The target is a chitin-binding type-2 domain-containing protein, or one domain of it, from the snail Pomacea canaliculata. Its binding site is a patch of strands and loops where many lysines and arginines surround a few hydrophobic side chains.

Target sequence: MSEKDKETVQCQKDCSGLAPGLYQSCTGCDNYLVCTKHGITRLGRCPSNKVWDDKRKKCRKTSLTCKSSASNELDPGTS

Starting antibody Fv: VH: QVQLVESGGGLVKPGGSLRLSCAASGFTFSTTDMTWIRQAPGQGLEWVSYISYDGDEIYYADSVKGRFTISRDNAKNSLFLQMNSLRVEDTAVYYCARDLELGKYDVWGQGTTVTVSS VL: DIQMTQSPSSLSASVGDRVTITCRASQSISGVVNWYQQKPGKAPKLLIYADSSLQSGVPSRFSGSGSGTDFTLTISSLQPEDFATYYCQQSDIGSATTFGQGTRLEIK

Predicted structure:
């Protein structure tokens, strides 16, 4: 398994250098980053039974971009 | 230009039914989540119901659960709210709105008025 | 269930004043807070989204800030057209939303 397969998942560690908005968190699929005007990093949590969908920018029952890390943390084949 | 137009409001007795419609134009309705929001006379905004673009996720405020049914027809660019067992406290202006990323409502209709009175 | 409590419920201010409206969540916010302006007889208009981002076409005198349970909308120099009612909205980024009760701003 190559490092390049992991790089197709564009998760963010923090809001450094990011425009305000919502981003895929590197800490799991049940959360997302909230980046505001001042660059402050906040972790948002999806409601129960939902995972972050980075294409839709919402928490959904199923995600095109992220699976729960507790069950099936797989890149949904984006690329 | 993006436009939402509600219709179907009117006067109805308690226990009656009404069906609200929201006609959408100027954007791709079939990929856009939608929300109903209401405002009673002299009162604040109250979220009523949400439907995802594909109809797969539907949620209701507790105050309307079991009485109201949200639906959409993507071929007709239309959103609906079926309101049954109406009560005086359902009296309000009803708005439809686009539910975009960040949970923001950037475009609202003009509203349609529902009055529930004996 | 998150409740959003706005304060004050109404206020009067003069043109040029700095005005601050507060929205407090009943528990720490997981999602974002958005702010709306509503004039009589009109649908609400989005002002601020994601706590602090200014919506396109909204004057720069409007700003938002906050985190955790406390969020604010600030008008840095009040104008006559800012007479309106203001609402905060909490979104959980997936399904439910909650509005504050509103703050009625009157221009002296």
């Amino acid at each position: 398994m190559s490092e390049k397969d992991k790089e197709t998942v564009q998760c963010q560690k923090d809001c450094s250098g990011l425009a305000p908005g919502l981003y895929q968190s590197c800490t799991g699929c049940d959360n997302y980053l909230v980046c505001t005007k001042h660059g402050i990093t906040r972790l948002g949590r999806c409601p129960s039974n939902k995972v972050w969908d980075d294409k839709r920018k919402k928490c959904r029952k199923t995600s095109l971009t992220c699976k729960s890390s507790a069950s099936n943390e797989l890149d949904p084949g984006t690329s | 230009q993006v436009q939402l137009v509600e219709s179907g409001g009117g006067l109805v007795k308690p226990g009656g039914s009404l069906r609200l419609s929201c006609a959408a134009s100027g954007f791709t309705f079939s990929t856009t989540d939608m929300t109903w929001i209401r405002q009673a006379p002299g009162q604040g905004l109250e979220w009523v119901s949400y439907i995802s673009y594909d109809g797969d996720e539907i949620y209701y405020a507790d105050s309307v659960k079991g009485r109201f049914t949200i639906s959409r027809d993507n071929a007709k660019n239309s959103l609906f709210l079926q309101m049954n067992s109406l009560r005086v406290e359902d009296t309000a202006v009803y708005y439809c709105a686009r539910d975009l990323e960040l949970g923001k409502y950037d475009v609202w209709g003009q509203g349609t008025t529902v009055t529930v009175s004996s | 269930d998150i409740q959003m409590t706005q304060s004050p419920s109404s206020l009067s201010a003069s043109v040029g004043d700095r005005v601050t409206i507060t929205c407090r969540a009943s528990q720490s916010i997981s999602g974002v807070v958005n702010w709306y302006q509503q004039k009589p007889g009109k649908a609400p208009k989005l002002l601020i989204y994601a706590d602090s981002s200014l919506q396109s076409g909204v004057p720069s005198r409007f700003s938002g800030s906050g985190s955790g349970t406390d969020f604010t909308l600030t008008i840095s120099s009040l104008q006559p057209e800012d007479f309106a009612t203001y609402y905060c909205q909490q979104s959980d980024i997936g399904s439910a939303t909650t509005f504050g009760q509103g703050t009625r701003l009157e221009i002296k």

Antibody residues are marked HC (heavy chain) or LC (light chain) and numbered sequentially along each chain; unmarked residues belong to the target. Every structure and outcome here is a computer prediction, with nothing measured in the lab. Each mutant is built on the current lead, initially the starting Fv, and compared with it.

## Mutant 1: HC D33E + LC I29V + LC I93T

HC Asp33 forms a salt bridge with Lys58, and the LC Ile29 backbone hydrogen-bonds to Arg42. LC Ile93, in CDR-L3, packs against Leu22, Tyr32 and Trp52 and pairs backbones with Cys59. The mutant is a poorer predicted binder. It has no reliable modelled pose, so the responsible replacement cannot be identified.

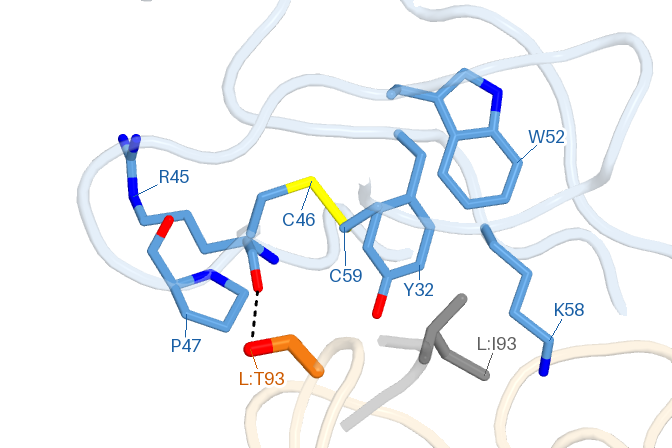
LC I93T near target Tyr32, Trp52 and Cys59, with the old side chain gray, the new one orange and target residues blue. Throughout, dashed lines are the polar contacts of just the one model drawn; only those that persist from model to model count as bonds in the text.

## Mutant 2: HC T31D + LC S30Y + LC V32I

HC Thr31 has no stable contact. In CDR-L1, LC Ser30 hydrogen-bonds to Tyr32 and the Arg45 backbone, while LC Val32 grazes Leu22, Val34 and Arg42. Predicted binding is improved, making this the current lead.

HC Asp31 gains a salt bridge and a backbone hydrogen bond to Arg56. LC Tyr30 keeps bonds to both partners and packs against Arg45, while LC Ile32 rests on Leu22 and Val34. Charge pairing and extra packing may both contribute.

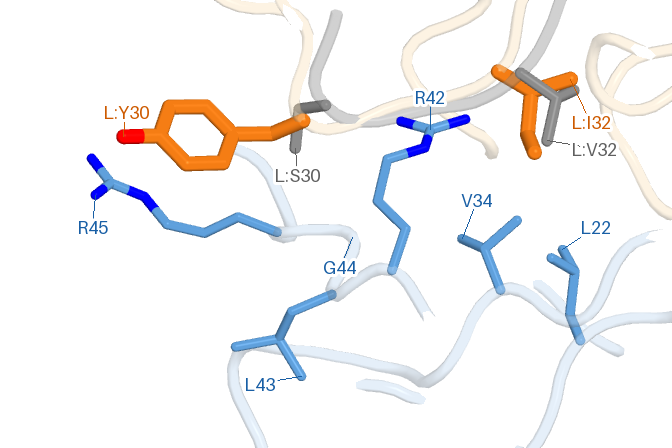
LC S30Y + LC V32I with target Leu22, Val34 and Arg45.

## Mutant 3: HC D33W + LC Y30L

HC Asp33 now bridges Arg56 and Lys58, while LC Tyr30 engages Tyr32 and Arg45. The predicted effect is strongly negative, and no dependable pose emerges. Trading an acid between two positive charges for a bulky, neutral ring is plausibly costly, though losing the tyrosine could matter too.

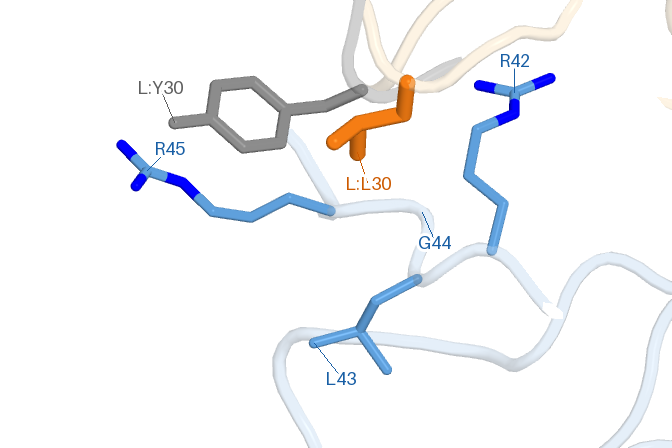
LC Y30L, laid onto the earlier design's pose, beside target Arg42 and Arg45.

## Mutant 4: HC Y59S + HC D99E

HC Tyr59 packs against and hydrogen-bonds to Lys50. HC Asp99, in CDR-H3, holds Lys58 through a salt bridge and a backbone hydrogen bond. This pair is predicted to improve binding and is carried forward.

HC Ser59 makes no lasting contact, and HC Glu99 keeps only the salt bridge. Elsewhere, HC Tyr50 now packs on Lys58 and LC Tyr30 on Gly44. The longer acid may let Lys58 settle more comfortably, but neither replacement is tested alone.

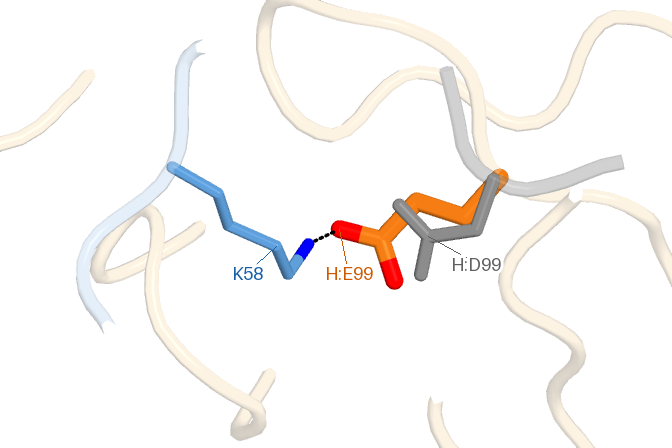
HC D99E with target Lys58.

## Mutant 5: LC I29K + LC I32V

LC Ile29 only brushes Arg42, and LC Ile32 packs against Val34. The result is a better predicted binder and becomes the current lead.

LC Lys29 pairs backbones with Arg45. The restored LC Val32 touches Val34 and Arg42 lightly, and LC Tyr30 leaves Gly44. Since the new bond uses the main chain, the gain may reflect how the loop sits more than the lysine's charge.

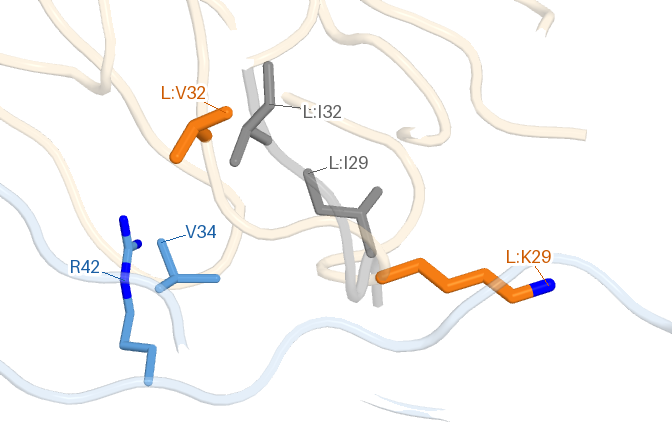
LC I29K + LC I32V with target Val34 and Arg42.

## Mutant 6: LC I93V + LC G94L

LC Ile93 packs on Leu22 and Tyr32 and bonds to the Cys59 backbone. LC Gly94 skims Pro47, Lys50, Lys58 and Cys59. Predicted binding is sharply reduced.

LC Val93 adds Trp52 to its packing but loses the Cys59 bond, while LC Leu94 presses on Cys46, Pro47 and Cys59. HC Asp33 releases Lys58, and LC Lys29 releases Arg45. A side chain in glycine's place may push the loop out of register.

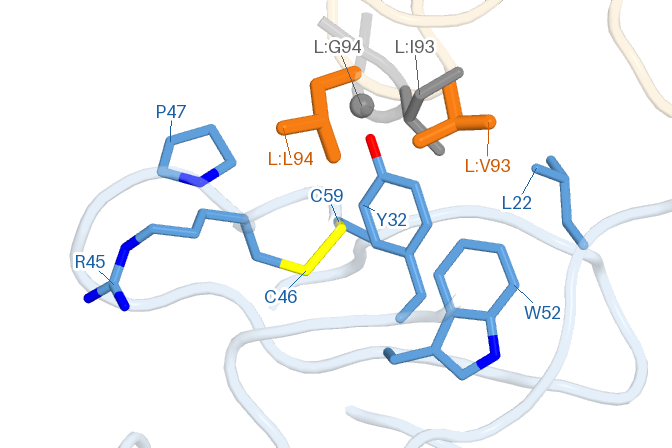
LC I93V + LC G94L with target Tyr32, Pro47 and Cys59.

## Mutant 7: HC D31Q + LC I93P

HC Asp31 by now holds Arg56 only through a backbone hydrogen bond, and LC Ile93 contacts Leu22, Tyr32 and Cys59. The predicted effect is negative.

Both new residues preserve these contacts, and LC Pro93 also reaches Trp52. However, HC Asp33 loses Lys58 and LC Lys29 loses Arg45. These indirect losses, or the weaker negative charge near Arg56, may explain the decline.

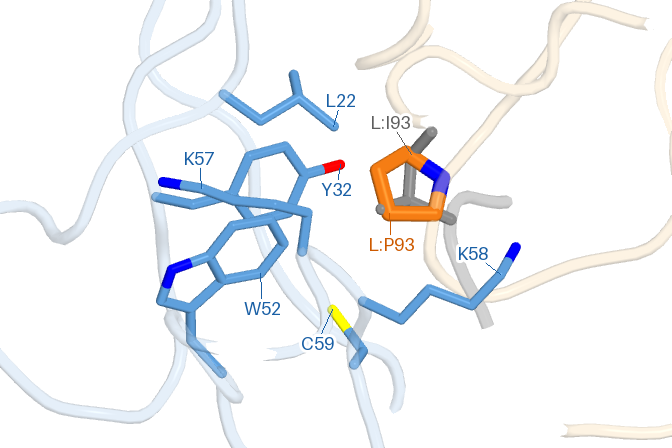
LC I93P with target Leu22, Tyr32, Trp52 and Cys59.

## Mutant 8: LC D92G + LC I93D

LC Asp92 lies against Pro47, and LC Ile93 against Leu22 and Tyr32. These replacements are predicted to impair binding severely.

The antibody shifts, both positions nearly lose contact, and the Cys59 backbone bond disappears. A short, charged aspartate probably suits this hydrophobic patch poorly, and the added glycine may loosen the loop.

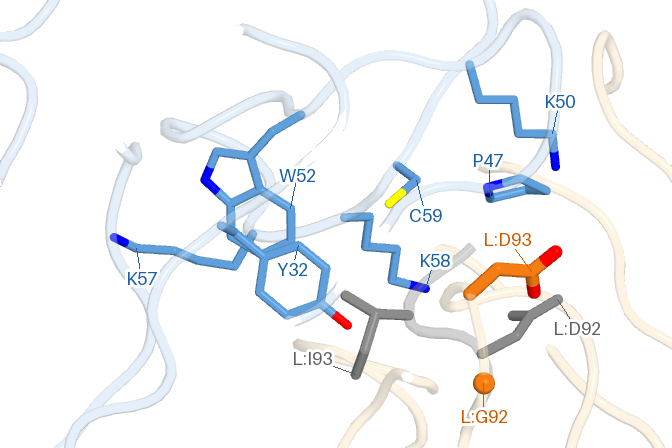
LC D92G + LC I93D with target Tyr32, Pro47 and Cys59.

## Mutant 9: HC D31M + HC S52I

The HC Asp31 backbone bonds to Arg56, while HC Ser52 sits at the edge of Arg60. This is a much poorer predicted binder.

HC Met31 retains the bond and HC Ile52 packs on Arg60, but HC Asp33 stops packing on Lys58 and LC Lys29 loses Arg45. Hydrophobic side chains may be a poor match for these two arginines.

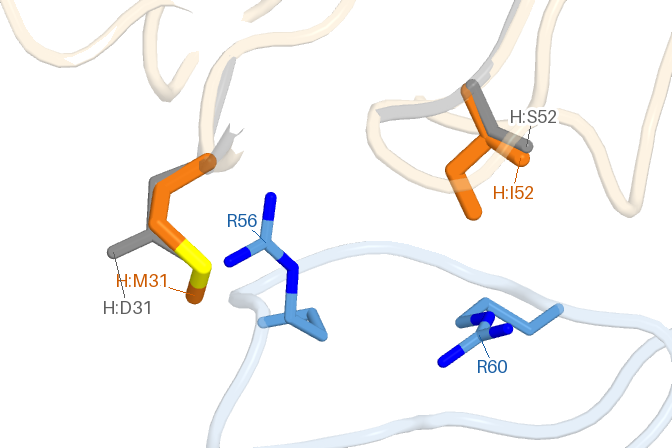
HC D31M + HC S52I with target Arg56 and Arg60.

## Mutant 10: LC S53G + LC S95A

LC Ser53 lightly touches Pro20 and Lys37, as LC Ser95 does Lys50. Predicted binding is greatly reduced.

LC Gly53 still grazes Pro20, and LC Ala95 has no stable partner. The pose moves, breaking the HC Asp33 bridge to Arg56 and the HC Glu101 bond to Leu22. The serines' faint contacts do not explain so large an effect.

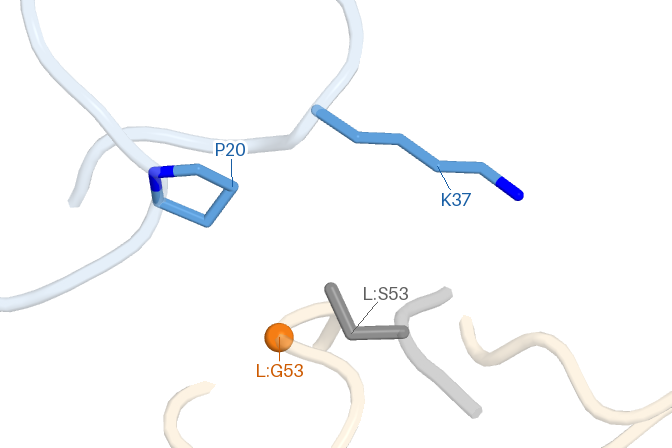
LC S53G with target Pro20 and Lys37.

## Mutant 11: HC Y53F + LC G94F

HC Tyr53 packs against Arg56, and LC Gly94 lies close to Pro47 and Cys59. The mutant is a far poorer predicted binder, with no trustworthy pose. Crowding at LC position 94 would fit the leucine result, although the missing tyrosine hydroxyl cannot be ruled out.

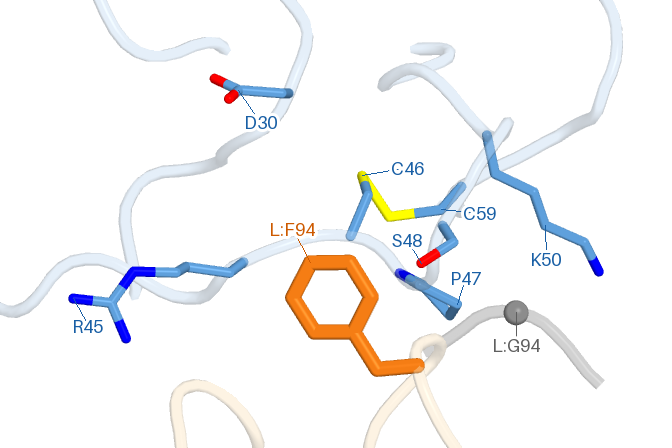
LC G94F, laid onto the earlier design's pose, near target Pro47, Lys50 and Cys59.

## Mutant 12: HC D54E + LC Y30W

HC Asp54 forms a salt bridge with Arg60. LC Tyr30 packs on Arg45 and bonds through its backbone to Tyr32. The predicted effect is markedly negative.

HC Glu54 keeps its bridge, but LC Trp30 exchanges both contacts for packing on Gly44. HC Asp31 and HC Asp33 also lose Arg56. The larger ring may fit badly enough to disturb the wider interface.

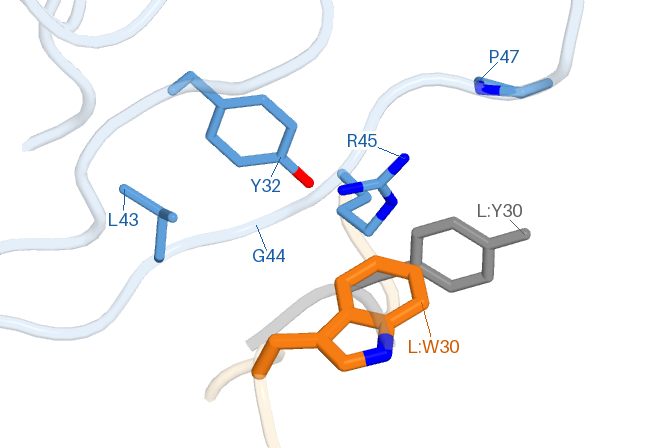
LC Y30W with target Tyr32, Gly44 and Arg45.

## Mutant 13: LC G31S + LC G94R

The LC Gly31 backbone hydrogen-bonds to Arg42, while LC Gly94 skims Lys50, Lys58 and their neighbors. Predicted binding is heavily reduced, and the complex cannot be placed with confidence. Both positions may lack room for a side chain, and arginine would bring positive charge near two lysines.

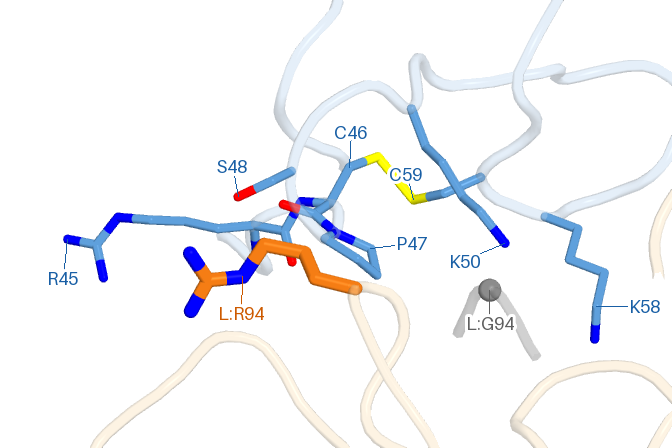
LC G94R, laid onto the earlier design's pose, near target Lys50 and Lys58.

## Mutant 14: HC E57P + LC I93L

HC Glu57, in CDR-H2, bridges Lys50 and Arg60, packs on Arg60 and Lys61, and bonds to the Lys61 backbone. LC Ile93 contacts Leu22, Tyr32 and Cys59. The pair is predicted to impair binding greatly, leaving no credible pose. Proline is the likelier cause, since it removes a well-connected acid and constrains the backbone.

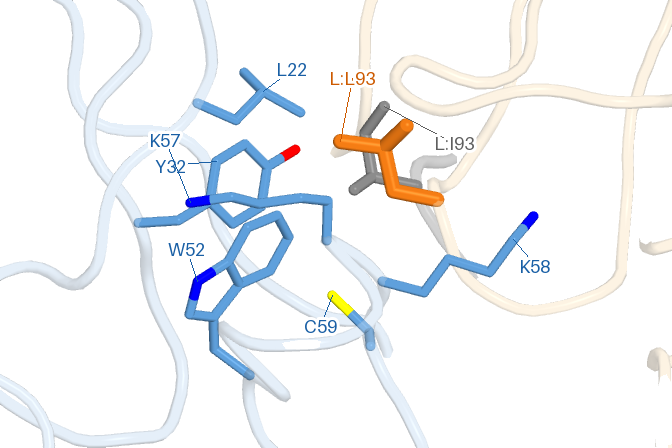
LC I93L with target Leu22, Tyr32 and Cys59.

## Mutant 15: LC G31Y + LC D51E

Both original residues hold Arg42, LC Gly31 by a backbone hydrogen bond and LC Asp51 by a salt bridge. The predicted effect is strongly negative.

LC Tyr31 finds no stable partner, and LC Glu51 only brushes Arg42. Neighboring LC Lys29 and LC Tyr30 lose their backbone bonds too. This corner seems to depend on close spacing, which conserving the charge does not guarantee.

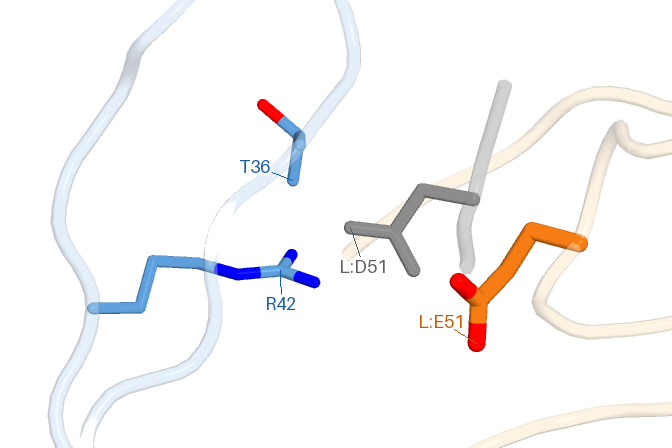
LC D51E with target Thr36 and Arg42.

## Mutant 16: HC L102Y + LC I93Q

HC Leu102 packs on Gly21 and Leu22, and LC Ile93 contacts Leu22, Tyr32 and Cys59. Predicted binding is essentially unchanged, so the current lead stays.

HC Tyr102 keeps its packing and adds a hydrogen bond to the Gly21 backbone. LC Gln93 loses Leu22 but retains Tyr32 and the Cys59 bond. Both replacements may be tolerated, or a gain may offset a loss.

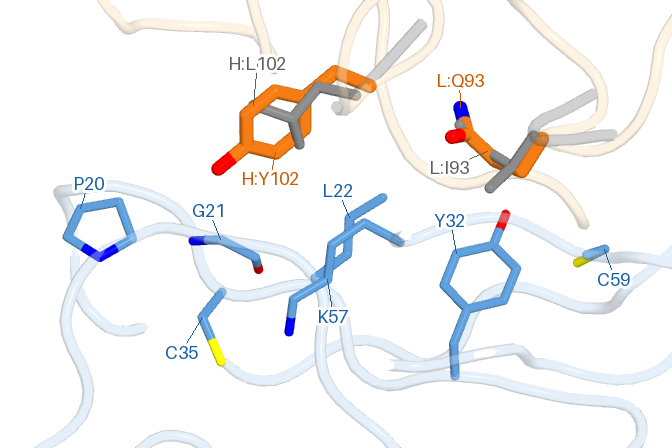
HC L102Y + LC I93Q with target Gly21, Leu22, Tyr32 and Cys59.

## Mutant 17: LC Y30W + LC S52Q + LC S95D

LC Tyr30 engages Tyr32 and Arg45. LC Ser52 grazes Thr36, Lys37 and His38, and LC Ser95 grazes Lys50. The mutant is a much poorer predicted binder.

LC Trp30 packs on Arg45 and Pro47, LC Gln52 packs on Thr36, and LC Asp95 bridges Lys50. Yet the pose shifts, and HC Asp33 loses Arg56. Tryptophan again lacks the Tyr32 bond, suggesting that it displaces the loop.

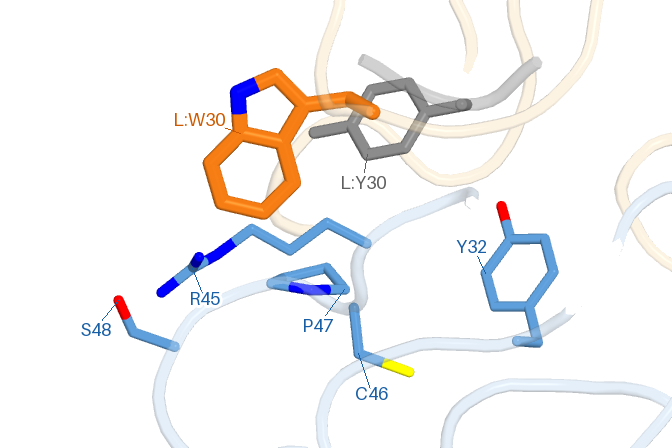
LC Y30W with target Tyr32, Arg45 and Pro47.

## What the predictions favor

The best design is mutant 5, carrying HC T31D + HC Y59S + HC D99E + LC I29K + LC S30Y. It is a far better predicted binder than the starting Fv, with a confidently modelled interface.

Its sequence: VH: QVQLVESGGGLVKPGGSLRLSCAASGFTFSDTDMTWIRQAPGQGLEWVSYISYDGDEISYADSVKGRFTISRDNAKNSLFLQMNSLRVEDTAVYYCARELELGKYDVWGQGTTVTVSS VL: DIQMTQSPSSLSASVGDRVTITCRASQSKYGVVNWYQQKPGKAPKLLIYADSSLQSGVPSRFSGSGSGTDFTLTISSLQPEDFATYYCQQSDIGSATTFGQGTRLEIK

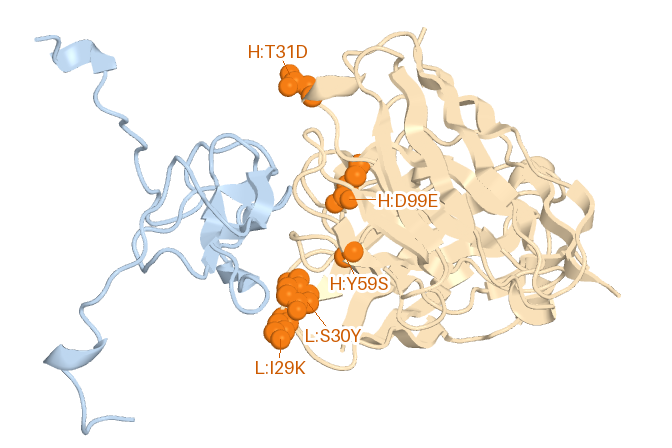
The final complex, with the target pale blue, the antibody pale orange and side chains that differ from the start as orange spheres.

Replacements were always made in groups, so preferences at single positions are inferences. The predictions favor acids facing the target's basic residues: HC Asp33 for Arg56 and Lys58, HC Glu99 for Lys58, HC Asp54 for Arg60, HC Glu57 for Lys50 and Arg60, and LC Asp51 for Arg42. Aspartate is also favored at HC position 31, beside Arg56.

Packing comes from HC Tyr50 on Lys58, HC Tyr53 on Arg56, LC Tyr30 on Arg45, and leucine or possibly tyrosine at HC position 102 on Gly21 and Leu22. LC position 93 favors an uncharged residue that packs on Tyr32 and keeps the Cys59 backbone bond; isoleucine serves, and glutamine may. Backbone bonds from LC positions 29 to 31 secure Arg45, Tyr32 and Arg42.

The predictions argue against replacing LC Gly31 or LC Gly94, putting tryptophan or leucine at LC position 30, and removing the heavy chain's interface acids. Even conservative swaps of acids or peripheral serines call for caution, and new contacts tend not to pay when they cost the existing salt bridges and backbone bonds.